# Side-chain replacements in a nanobody against a xanthine dehydrogenase accessory factor

The target, a xanthine dehydrogenase accessory factor from Gammaproteobacteria: MQVDGERISIRMGAVYRVLLAGLSPVAEFCASFAVAMGYEVIVCDPRVEVTSGFSMPGVEVRGVLPAVFIAEGGCHSSTAVLALTHDPKLDDLSMLEAVRTEAFYIGAMGSMRTSSKRLERLGRIGGLDARVLERIHAPIGLNLGSKTPSEIAIAVMADILRVANGVSRAEV

The starting nanobody: EVQLVESGGGLVQAGGSLRLSCVASGITVKTSAMAWYRQPPGNERDWVATIYQETLFYADSVKGRFTVSRDNAKNTLYLQMNSLEPEDTATYYCWDYRRRIWGQGTLVTVSS

Folding the sequences together gives this model.
Amino acid sequence: MQVDGERISIRMGAVYRVLLAGLSPVAEFCASFAVAMGYEVIVCDPRVEVTSGFSMPGVEVRGVLPAVFIAEGGCHSSTAVLALTHDPKLDDLSMLEAVRTEAFYIGAMGSMRTSSKRLERLGRIGGLDARVLERIHAPIGLNLGSKTPSEIAIAVMADILRVANGVSRAEV
Amino acid sequence: EVQLVESGGGLVQAGGSLRLSCVASGITVKTSAMAWYRQPPGNERDWVATIYQETLFYADSVKGRFTVSRDNAKNTLYLQMNSLEPEDTATYYCWDYRRRIWGQGTLVTVSS
């Protein structure tokens, strides 16, 4: 591969995975952006009425509970797990399993208050201590004042990139 | 101590029904996230269903045929299995997401 004729650079690296733990308008935008970024994209949703109506080039769709896919080895160290649904029970189960994996990014959508309530609930239901819960980005994404599903998805993907590059939130 | 004890398995003809029970001690079924799994002979464990609060999730292969319920007074999780098929032959286990423990399992054999 030739770039500018001064030197040749060959891209070396792992393929990042984005695991969308359930479908939603935000999740669909994240899938689209992740494909454009060259990520492997997997959507898990057990609701057949949701998965039968969804198809996107570059996205693998699995009609399975996200928590089951995660528990069965669906995450490696280059996986970002995104819980972005309107079903808080689906998202809770996904987070319970994701925190037990090597995933480099784990996040759940919500307001600050809803996120605090989720973390308290996950601690009780999963018997998880504060150190484990701190792995969960909740609210997910950078605080950019995002309001639309696509703007929220941009903030999510930017936060994934930040963490993948080892950049603290204080620096962005 | 925490224990999960499955029962209610047995031999049944295709098209038949069985009801499995998972009696819990040391955890409260009402407030737990719990699941049913099954392990067909010579195969890996497969997810069947999950209950969390009032929400139920089912694997596609059992949806419409199996129903999860609980009896909070008896601290028991149930799996009602209808329209059984030979492919449903397996040892059935209940699972608790918090304690990450299996029961001993109960064998279901569906004959054609």

The site is largely helical. Target Leu65, Val68, Leu90, Leu93, Leu96 and Ile125 offer nonpolar surface, bordered by the charged Asp87, Lys89, Asp92, Glu97 and Arg100. The nanobody meets it mainly through its CDR2 and CDR3 loops. Numbering is sequential along each chain, with no antibody scheme.

All structures and effects here come from a prediction model, and real binding may differ. Each candidate makes replacements in the incumbent, the best nanobody so far, and is compared with it.

## Candidate 1

What does Phe57→Ser/Arg98→Ala do to the starting design?

It is predicted to be strongly deleterious, and the model cannot place the binder reliably. In CDR2, Phe57 lies against target Pro46, Leu65, Lys89, Leu90 and Leu93. In CDR3, Arg98 hydrogen-bonds to the target's Arg124 backbone and rests along Ile125 to Gly127. Such short replacements probably leave both areas uncovered.

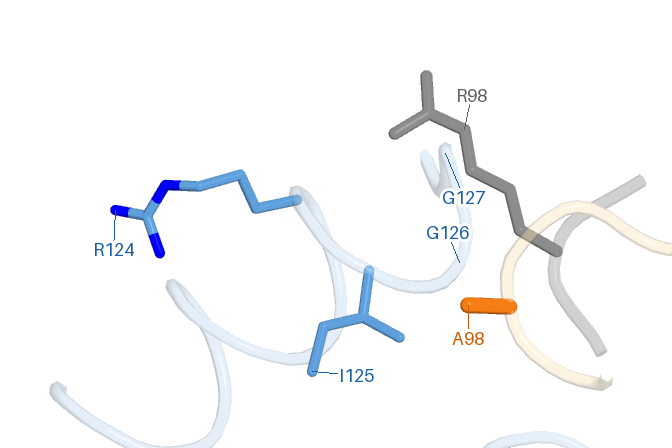
Binder Arg98→Ala near target Arg124 to Gly127, with the old side chain gray, the new one orange and target residues blue. The close-ups each come from a single predicted structure, whose polar contacts are dashed; the text counts only contacts that most of the models share.

## Candidate 2

How does Thr50→Gly/Arg100→Thr fare?

The prediction is strongly deleterious, with no dependable pose. Thr50 in CDR2 touches target Leu65, which glycine has no side chain to reach. The binder's Arg100, in CDR3, forms a salt bridge with target Glu97, despite lying near the target's own Arg100. Threonine would relieve that repulsion but forfeit the bridge.

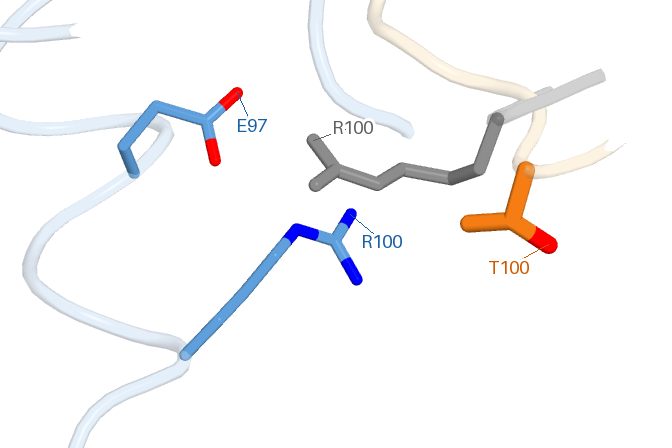
Binder Arg100→Thr, overlaid on the earlier pose, with target Glu97 and Arg100.

## Candidate 3

What follows from Ala33→Ile/Tyr97→Leu?

This pair is predicted to be beneficial and becomes the incumbent. Ala33 in CDR1 only grazes target Leu93, whereas isoleucine settles against Leu93 and Ile125. In CDR3, position 97 trades target Leu93 and Glu97 for Leu96, while binder Arg98 loses touch with target Ile125. Better matching of nonpolar surfaces is a plausible reason, though neither replacement can claim it alone.

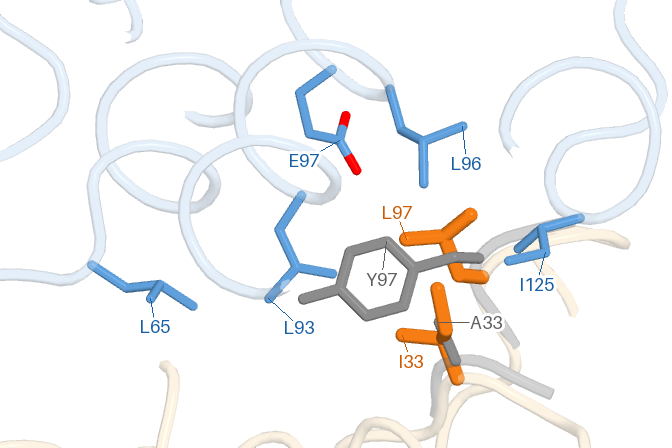
Binder Ala33→Ile/Tyr97→Leu with target Leu93, Leu96, Glu97 and Ile125.

## Candidate 4

Does Tyr52→Phe/Gln53→Asp, in CDR2, change the picture?

It is predicted to be neutral, so the incumbent stays. Phenylalanine keeps tyrosine's contacts with target Lys89, Asp92, Leu93 and Ile125 but lacks the hydroxyl that bonds to Asp92. Asp53 turns glutamine's hydrogen bond with target Lys89 into a salt bridge. Loss and gain may cancel, or both may be small.

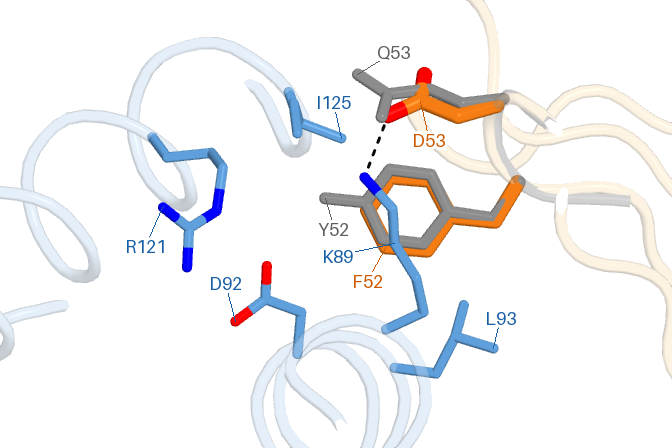
Binder Tyr52→Phe/Gln53→Asp with target Lys89, Asp92, Leu93 and Ile125.

## Candidate 5

What about Tyr52→Asp/Gln53→Trp at the same positions?

A strongly deleterious effect is predicted, and the pose becomes uncertain. Aspartate removes the ring and would bring negative charge toward target Asp92. Bulky tryptophan cannot accept a hydrogen bond from target Lys89 as glutamine does. Either could be responsible.

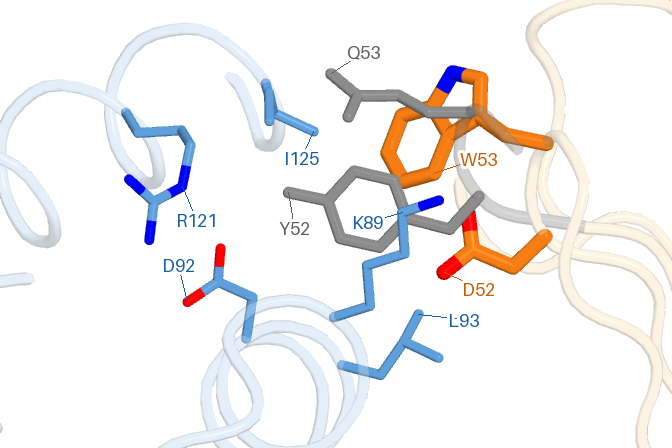
Binder Tyr52→Asp/Gln53→Trp with target Lys89, Asp92, Leu93 and Ile125.

## Candidate 6

How does Tyr52→Asp/Arg100→Leu compare with the incumbent?

It too is predicted to be strongly deleterious, yielding no trustworthy complex. Both of the binder's links to target Asp92 and Glu97 are removed, since aspartate would repel the first and leucine cannot pair with the second.

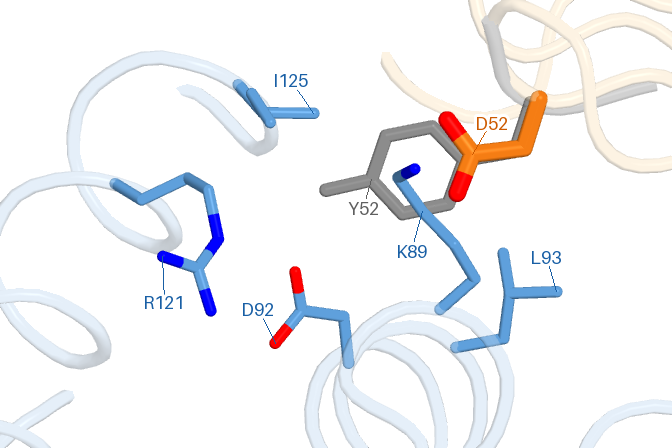
Binder Tyr52→Asp, overlaid on the earlier pose, with target Lys89, Asp92 and Leu93.

## Candidate 7

What is the effect of Ile33→Leu/Tyr52→Val?

The model predicts a strongly deleterious change and settles on no convincing pose. Binder Ile33 and Tyr52 both cover target Leu93 and Ile125. Leucine branches differently from isoleucine, and valine is far shorter than tyrosine, so nonpolar character without the matching shape appears insufficient.

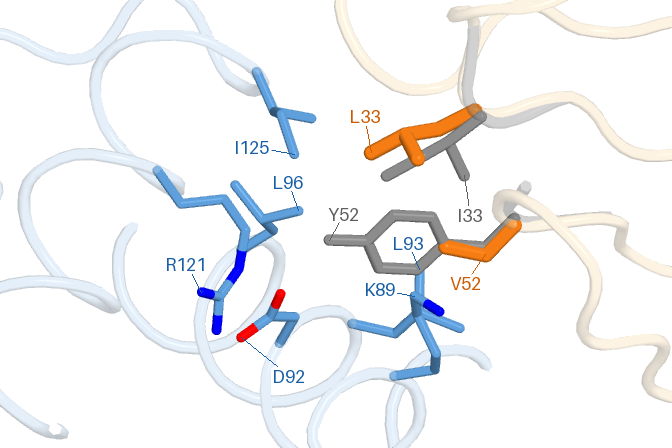
Binder Ile33→Leu/Tyr52→Val, overlaid on the earlier pose, with target Asp92, Leu93 and Ile125.

## Candidate 8

Where does Leu97→Ile/Arg98→Glu lead?

It is predicted to be strongly deleterious, with the binder's placement in doubt. Isoleucine reshapes the side chain that meets target Leu96. Glutamate cannot donate arginine's hydrogen bond to the target's Arg124 backbone, and its charge may suit this partly nonpolar corner poorly.

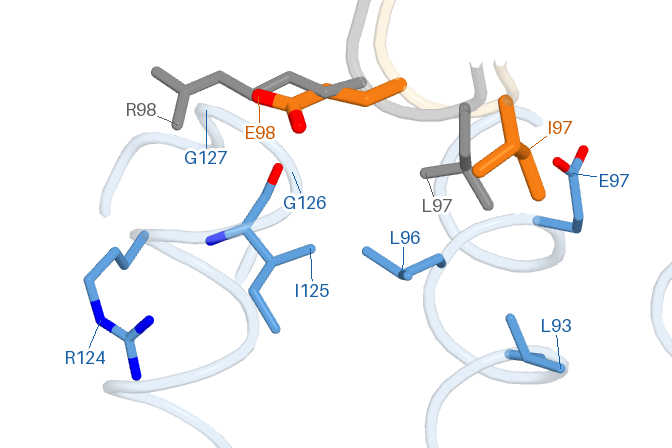
Binder Leu97→Ile/Arg98→Glu with target Leu96, Glu97 and Arg124 to Gly127.

## Candidate 9

How is Tyr52→Met/Arg98→Leu expected to behave?

The expected effect is strongly deleterious. Met52 still reaches target Lys89 and Leu93 but loses Asp92 and Ile125. Leu98 stays on target Gly126, giving up the bond to Arg124 while its backbone bonds to target Arg100. The thinner coverage at position 52 is a likely contributor.

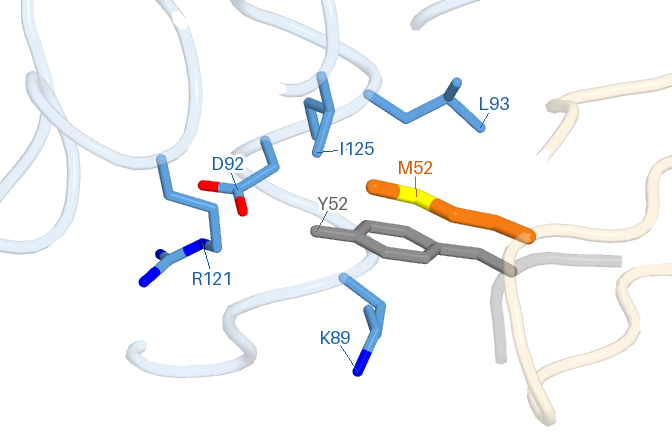
Binder Tyr52→Met with target Lys89, Asp92, Leu93 and Ile125.

## Candidate 10

What happens with two tryptophans, Tyr52→Trp/Arg98→Trp?

They are predicted to be strongly deleterious, and no reliable pose emerges. The double ring may be too wide for tyrosine's place between target Lys89 and Ile125, or too rigid for arginine's beside target Gly126.

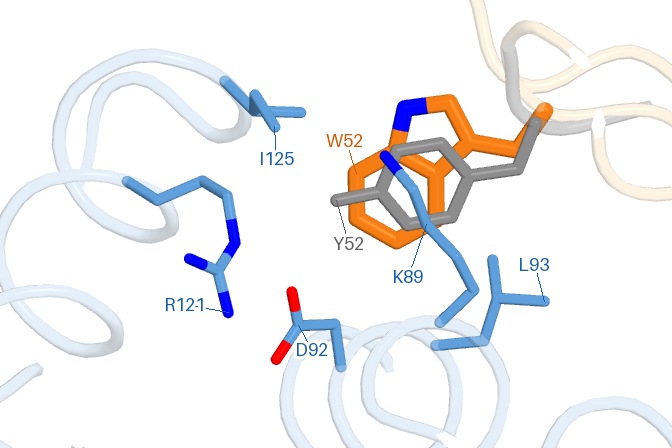
Binder Tyr52→Trp with target Lys89, Asp92, Leu93 and Ile125.

## Candidate 11

What comes of Thr55→Gln/Arg98→Lys?

The pair is predicted to be deleterious. Gln55 in CDR2 keeps threonine's contact with target Lys89 and adds a hydrogen bond to Asp87. Lys98 preserves the bond to the target's Arg124 backbone and touches Ile125 as well as Gly126. These contacts do not explain the decline.

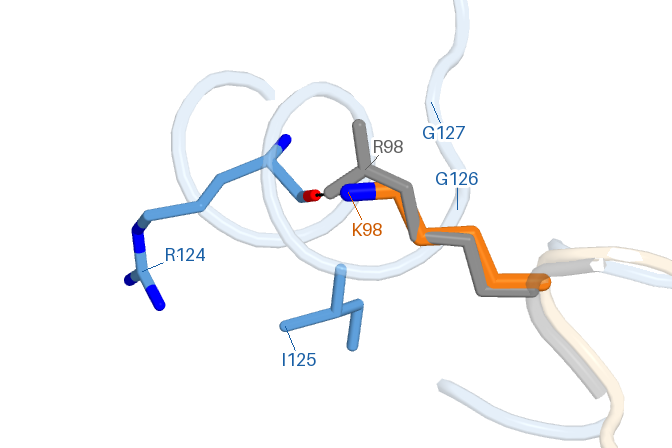
Binder Arg98→Lys with target Arg124 to Gly127.

## Candidate 12

How does Phe57→Tyr/Arg98→Ile measure up?

It is predicted to be beneficial, making it the new incumbent. Tyr57 keeps the ring against target Leu65, Leu90 and Leu93 and adds hydrogen bonds to Asp87 and the Leu90 backbone. Ile98 gives up the bond to target Arg124, but lies against Leu96 and Gly126 and bonds through its backbone to target Arg100.

Meanwhile, binder Leu97 shifts from target Leu96 to Glu97, and binder Thr50 regains target Leu65. The added hydroxyl and the nonpolar side chain at 98 may both help.

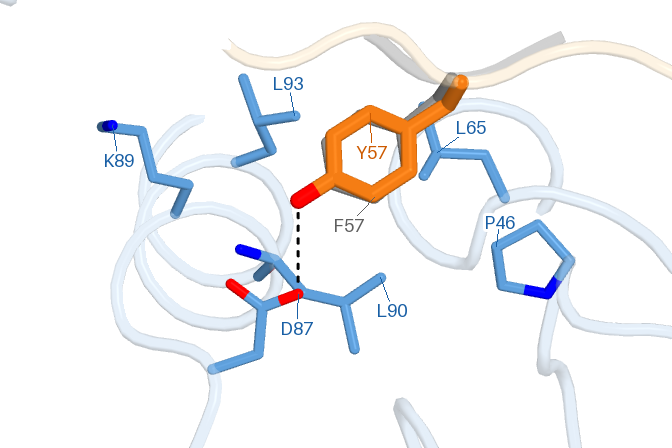
Binder Phe57→Tyr with target Leu65, Asp87, Leu90 and Leu93.

## Candidate 13

What does Tyr57→Asn/Arg100→Ala do to this incumbent?

The forecast is strongly deleterious, without a credible pose. Asparagine can form hydrogen bonds but is probably too short and polar to replace a ring lying on the target's leucines. Alanine also removes the salt bridge to target Glu97.

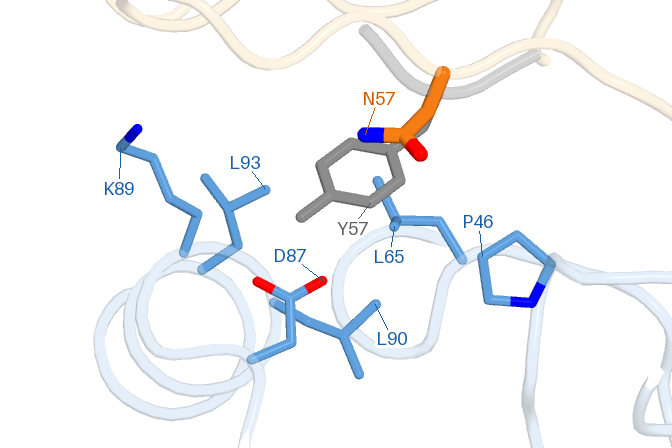
Binder Tyr57→Asn, overlaid on the earlier pose, with target Leu65, Asp87, Leu90 and Leu93.

## Candidate 14

What results from Thr55→Glu/Leu97→Tyr?

This candidate is predicted to be strongly deleterious. Glu55 still touches target Lys89 but sits near the like-charged Asp87. Tyr97 merely brushes target Leu65, Ala67, Val68 and Glu97, and binder Ile98 loses target Leu96. Repulsion and looser packing seem to outweigh a new salt bridge from binder Glu54 to target Lys89.

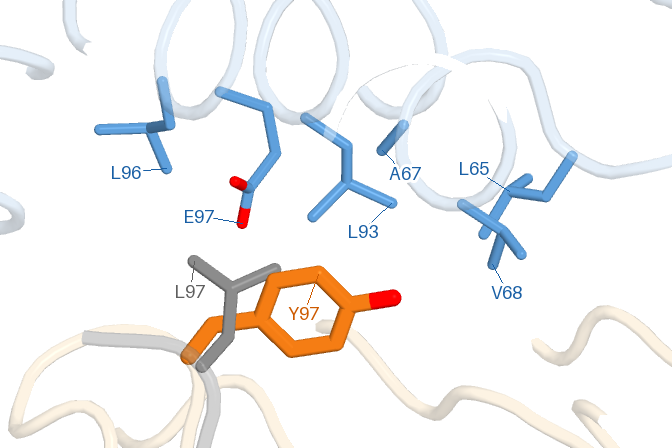
Binder Leu97→Tyr with target Leu65, Ala67, Val68 and Glu97.

## Candidate 15

How does the model judge Gln53→Arg/Ile98→Tyr?

It predicts a strongly deleterious effect and leaves the docking unresolved. Arginine would put positive charge beside target Lys89, where glutamine accepts a hydrogen bond. Tyrosine may also crowd isoleucine's space between target Leu96 and Gly126.

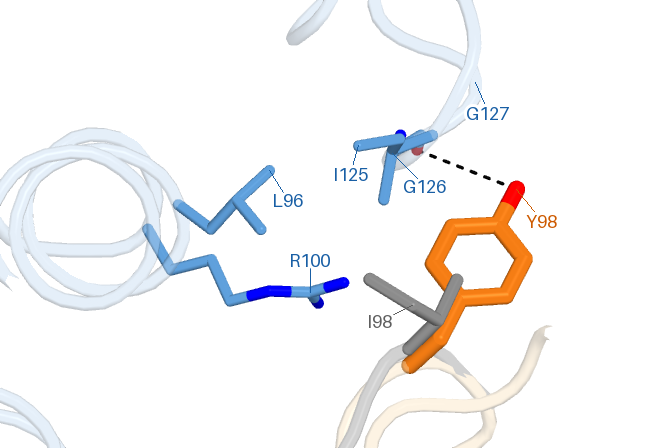
Binder Ile98→Tyr with target Leu96, Arg100, Ile125 and Gly126.

## Candidate 16

What should be expected of Tyr52→Gln/Leu97→Tyr?

It is predicted to be strongly deleterious. Gln52 bonds to the target's Lys89 backbone but abandons Asp92, Leu93 and Ile125. Tyr97 touches target Leu93 and Glu97, yet binder Ile98 again loses target Leu96. Binder Tyr57 gains target Pro46 while losing Leu93 and its bond to Leu90, suggesting that the disturbance spreads across the interface.

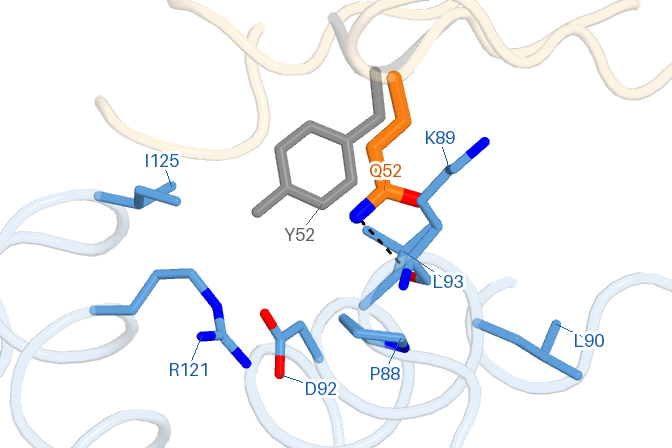
Binder Tyr52→Gln with target Lys89, Asp92, Leu93 and Ile125.

## Candidate 17

What is the outcome of Gln53→Asp/Thr55→Ser?

The predicted effect is beneficial, and this becomes the incumbent. Asp53 replaces a hydrogen bond with a salt bridge to target Lys89, while the smaller Ser55 keeps threonine's contact with that lysine. Unlike in candidate 4, the bridge comes with binder Tyr52 intact. That could explain the gain, although serine may contribute too.

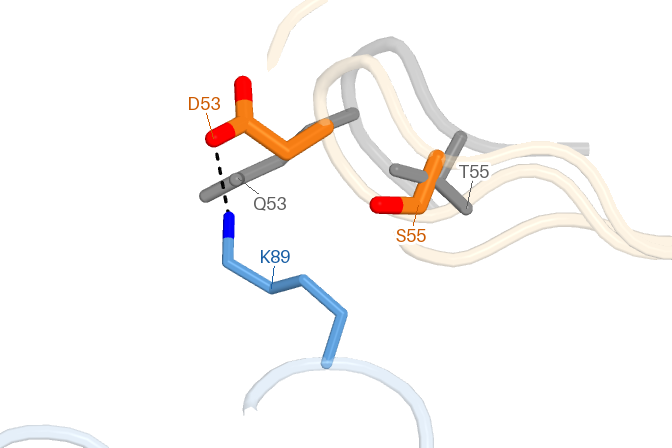
Binder Gln53→Asp/Thr55→Ser with target Lys89.

## Candidate 18

How does Tyr57→Lys/Ile98→Phe turn out?

It is predicted to be strongly deleterious, with no well-defined pose. Lysine might pair with target Asp87, but it would swap a flat ring for a flexible, charged chain among the target's leucines. Phenylalanine may be too bulky where Ile98 now fits against target Leu96, Ile125 and Gly126.

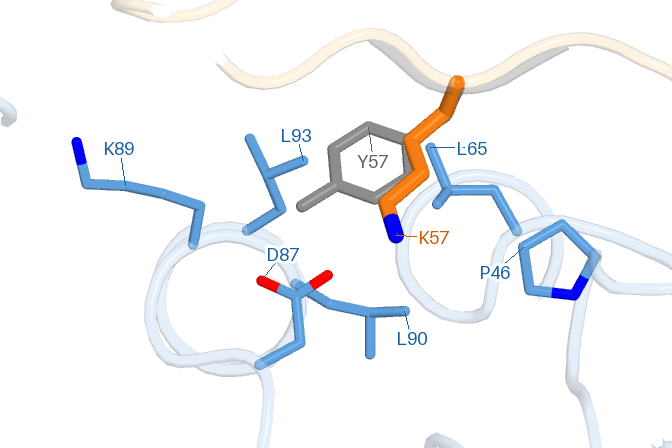
Binder Tyr57→Lys, overlaid on the earlier pose, with target Leu65, Asp87, Leu90 and Leu93.

## What this target wants

The best design is candidate 17: EVQLVESGGGLVQAGGSLRLSCVASGITVKTSIMAWYRQPPGNERDWVATIYDESLYYADSVKGRFTVSRDNAKNTLYLQMNSLEPEDTATYYCWDLIRRIWGQGTLVTVSS

It carries Ala33→Ile/Gln53→Asp/Thr55→Ser/Phe57→Tyr/Tyr97→Leu/Arg98→Ile. Together these are predicted to be strongly beneficial relative to the start, and the interface is modelled with confidence.

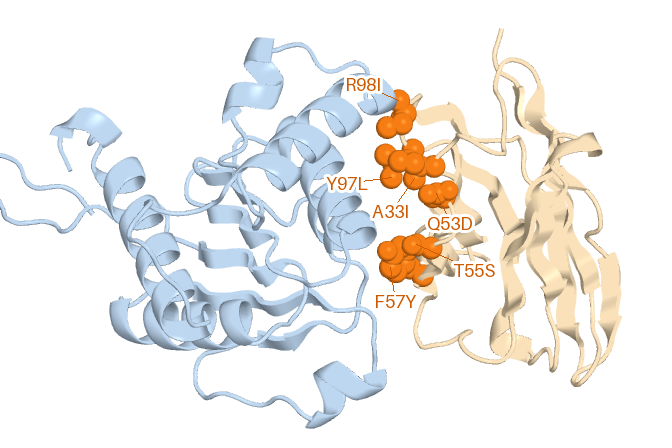
The final complex, with the target pale blue, the binder pale orange and side chains that differ from the start as orange spheres.

Because replacements come in pairs, preferences at single positions are inferences. The predictions favor covering the nonpolar patch around target Leu93 with tyrosines at binder positions 52 and 57, whose hydroxyls reach target Asp92 and Asp87. Phenylalanine appears tolerable at both. They also favor isoleucine at binder 33 against target Leu93, and at binder 98 against target Leu96, Ile125 and Gly126. Leucine is retained at binder 97, though it makes no clear contact in the final model.

At the edges, the predictions favor complementary charges, with binder Asp53 facing target Lys89, binder Arg100 facing target Glu97, and a small neutral residue at binder 55. Binder Thr50 and framework Trp47 cover target Leu65, while framework Asp60 and Lys63 reach target Val48 and the Pro46 backbone.

They disfavor nonaromatic side chains at binder 52 or 57, tryptophan at 52, aromatic bulk at 98, removal of the binder's Arg100, and charges that repel target Asp87, Lys89 or Asp92.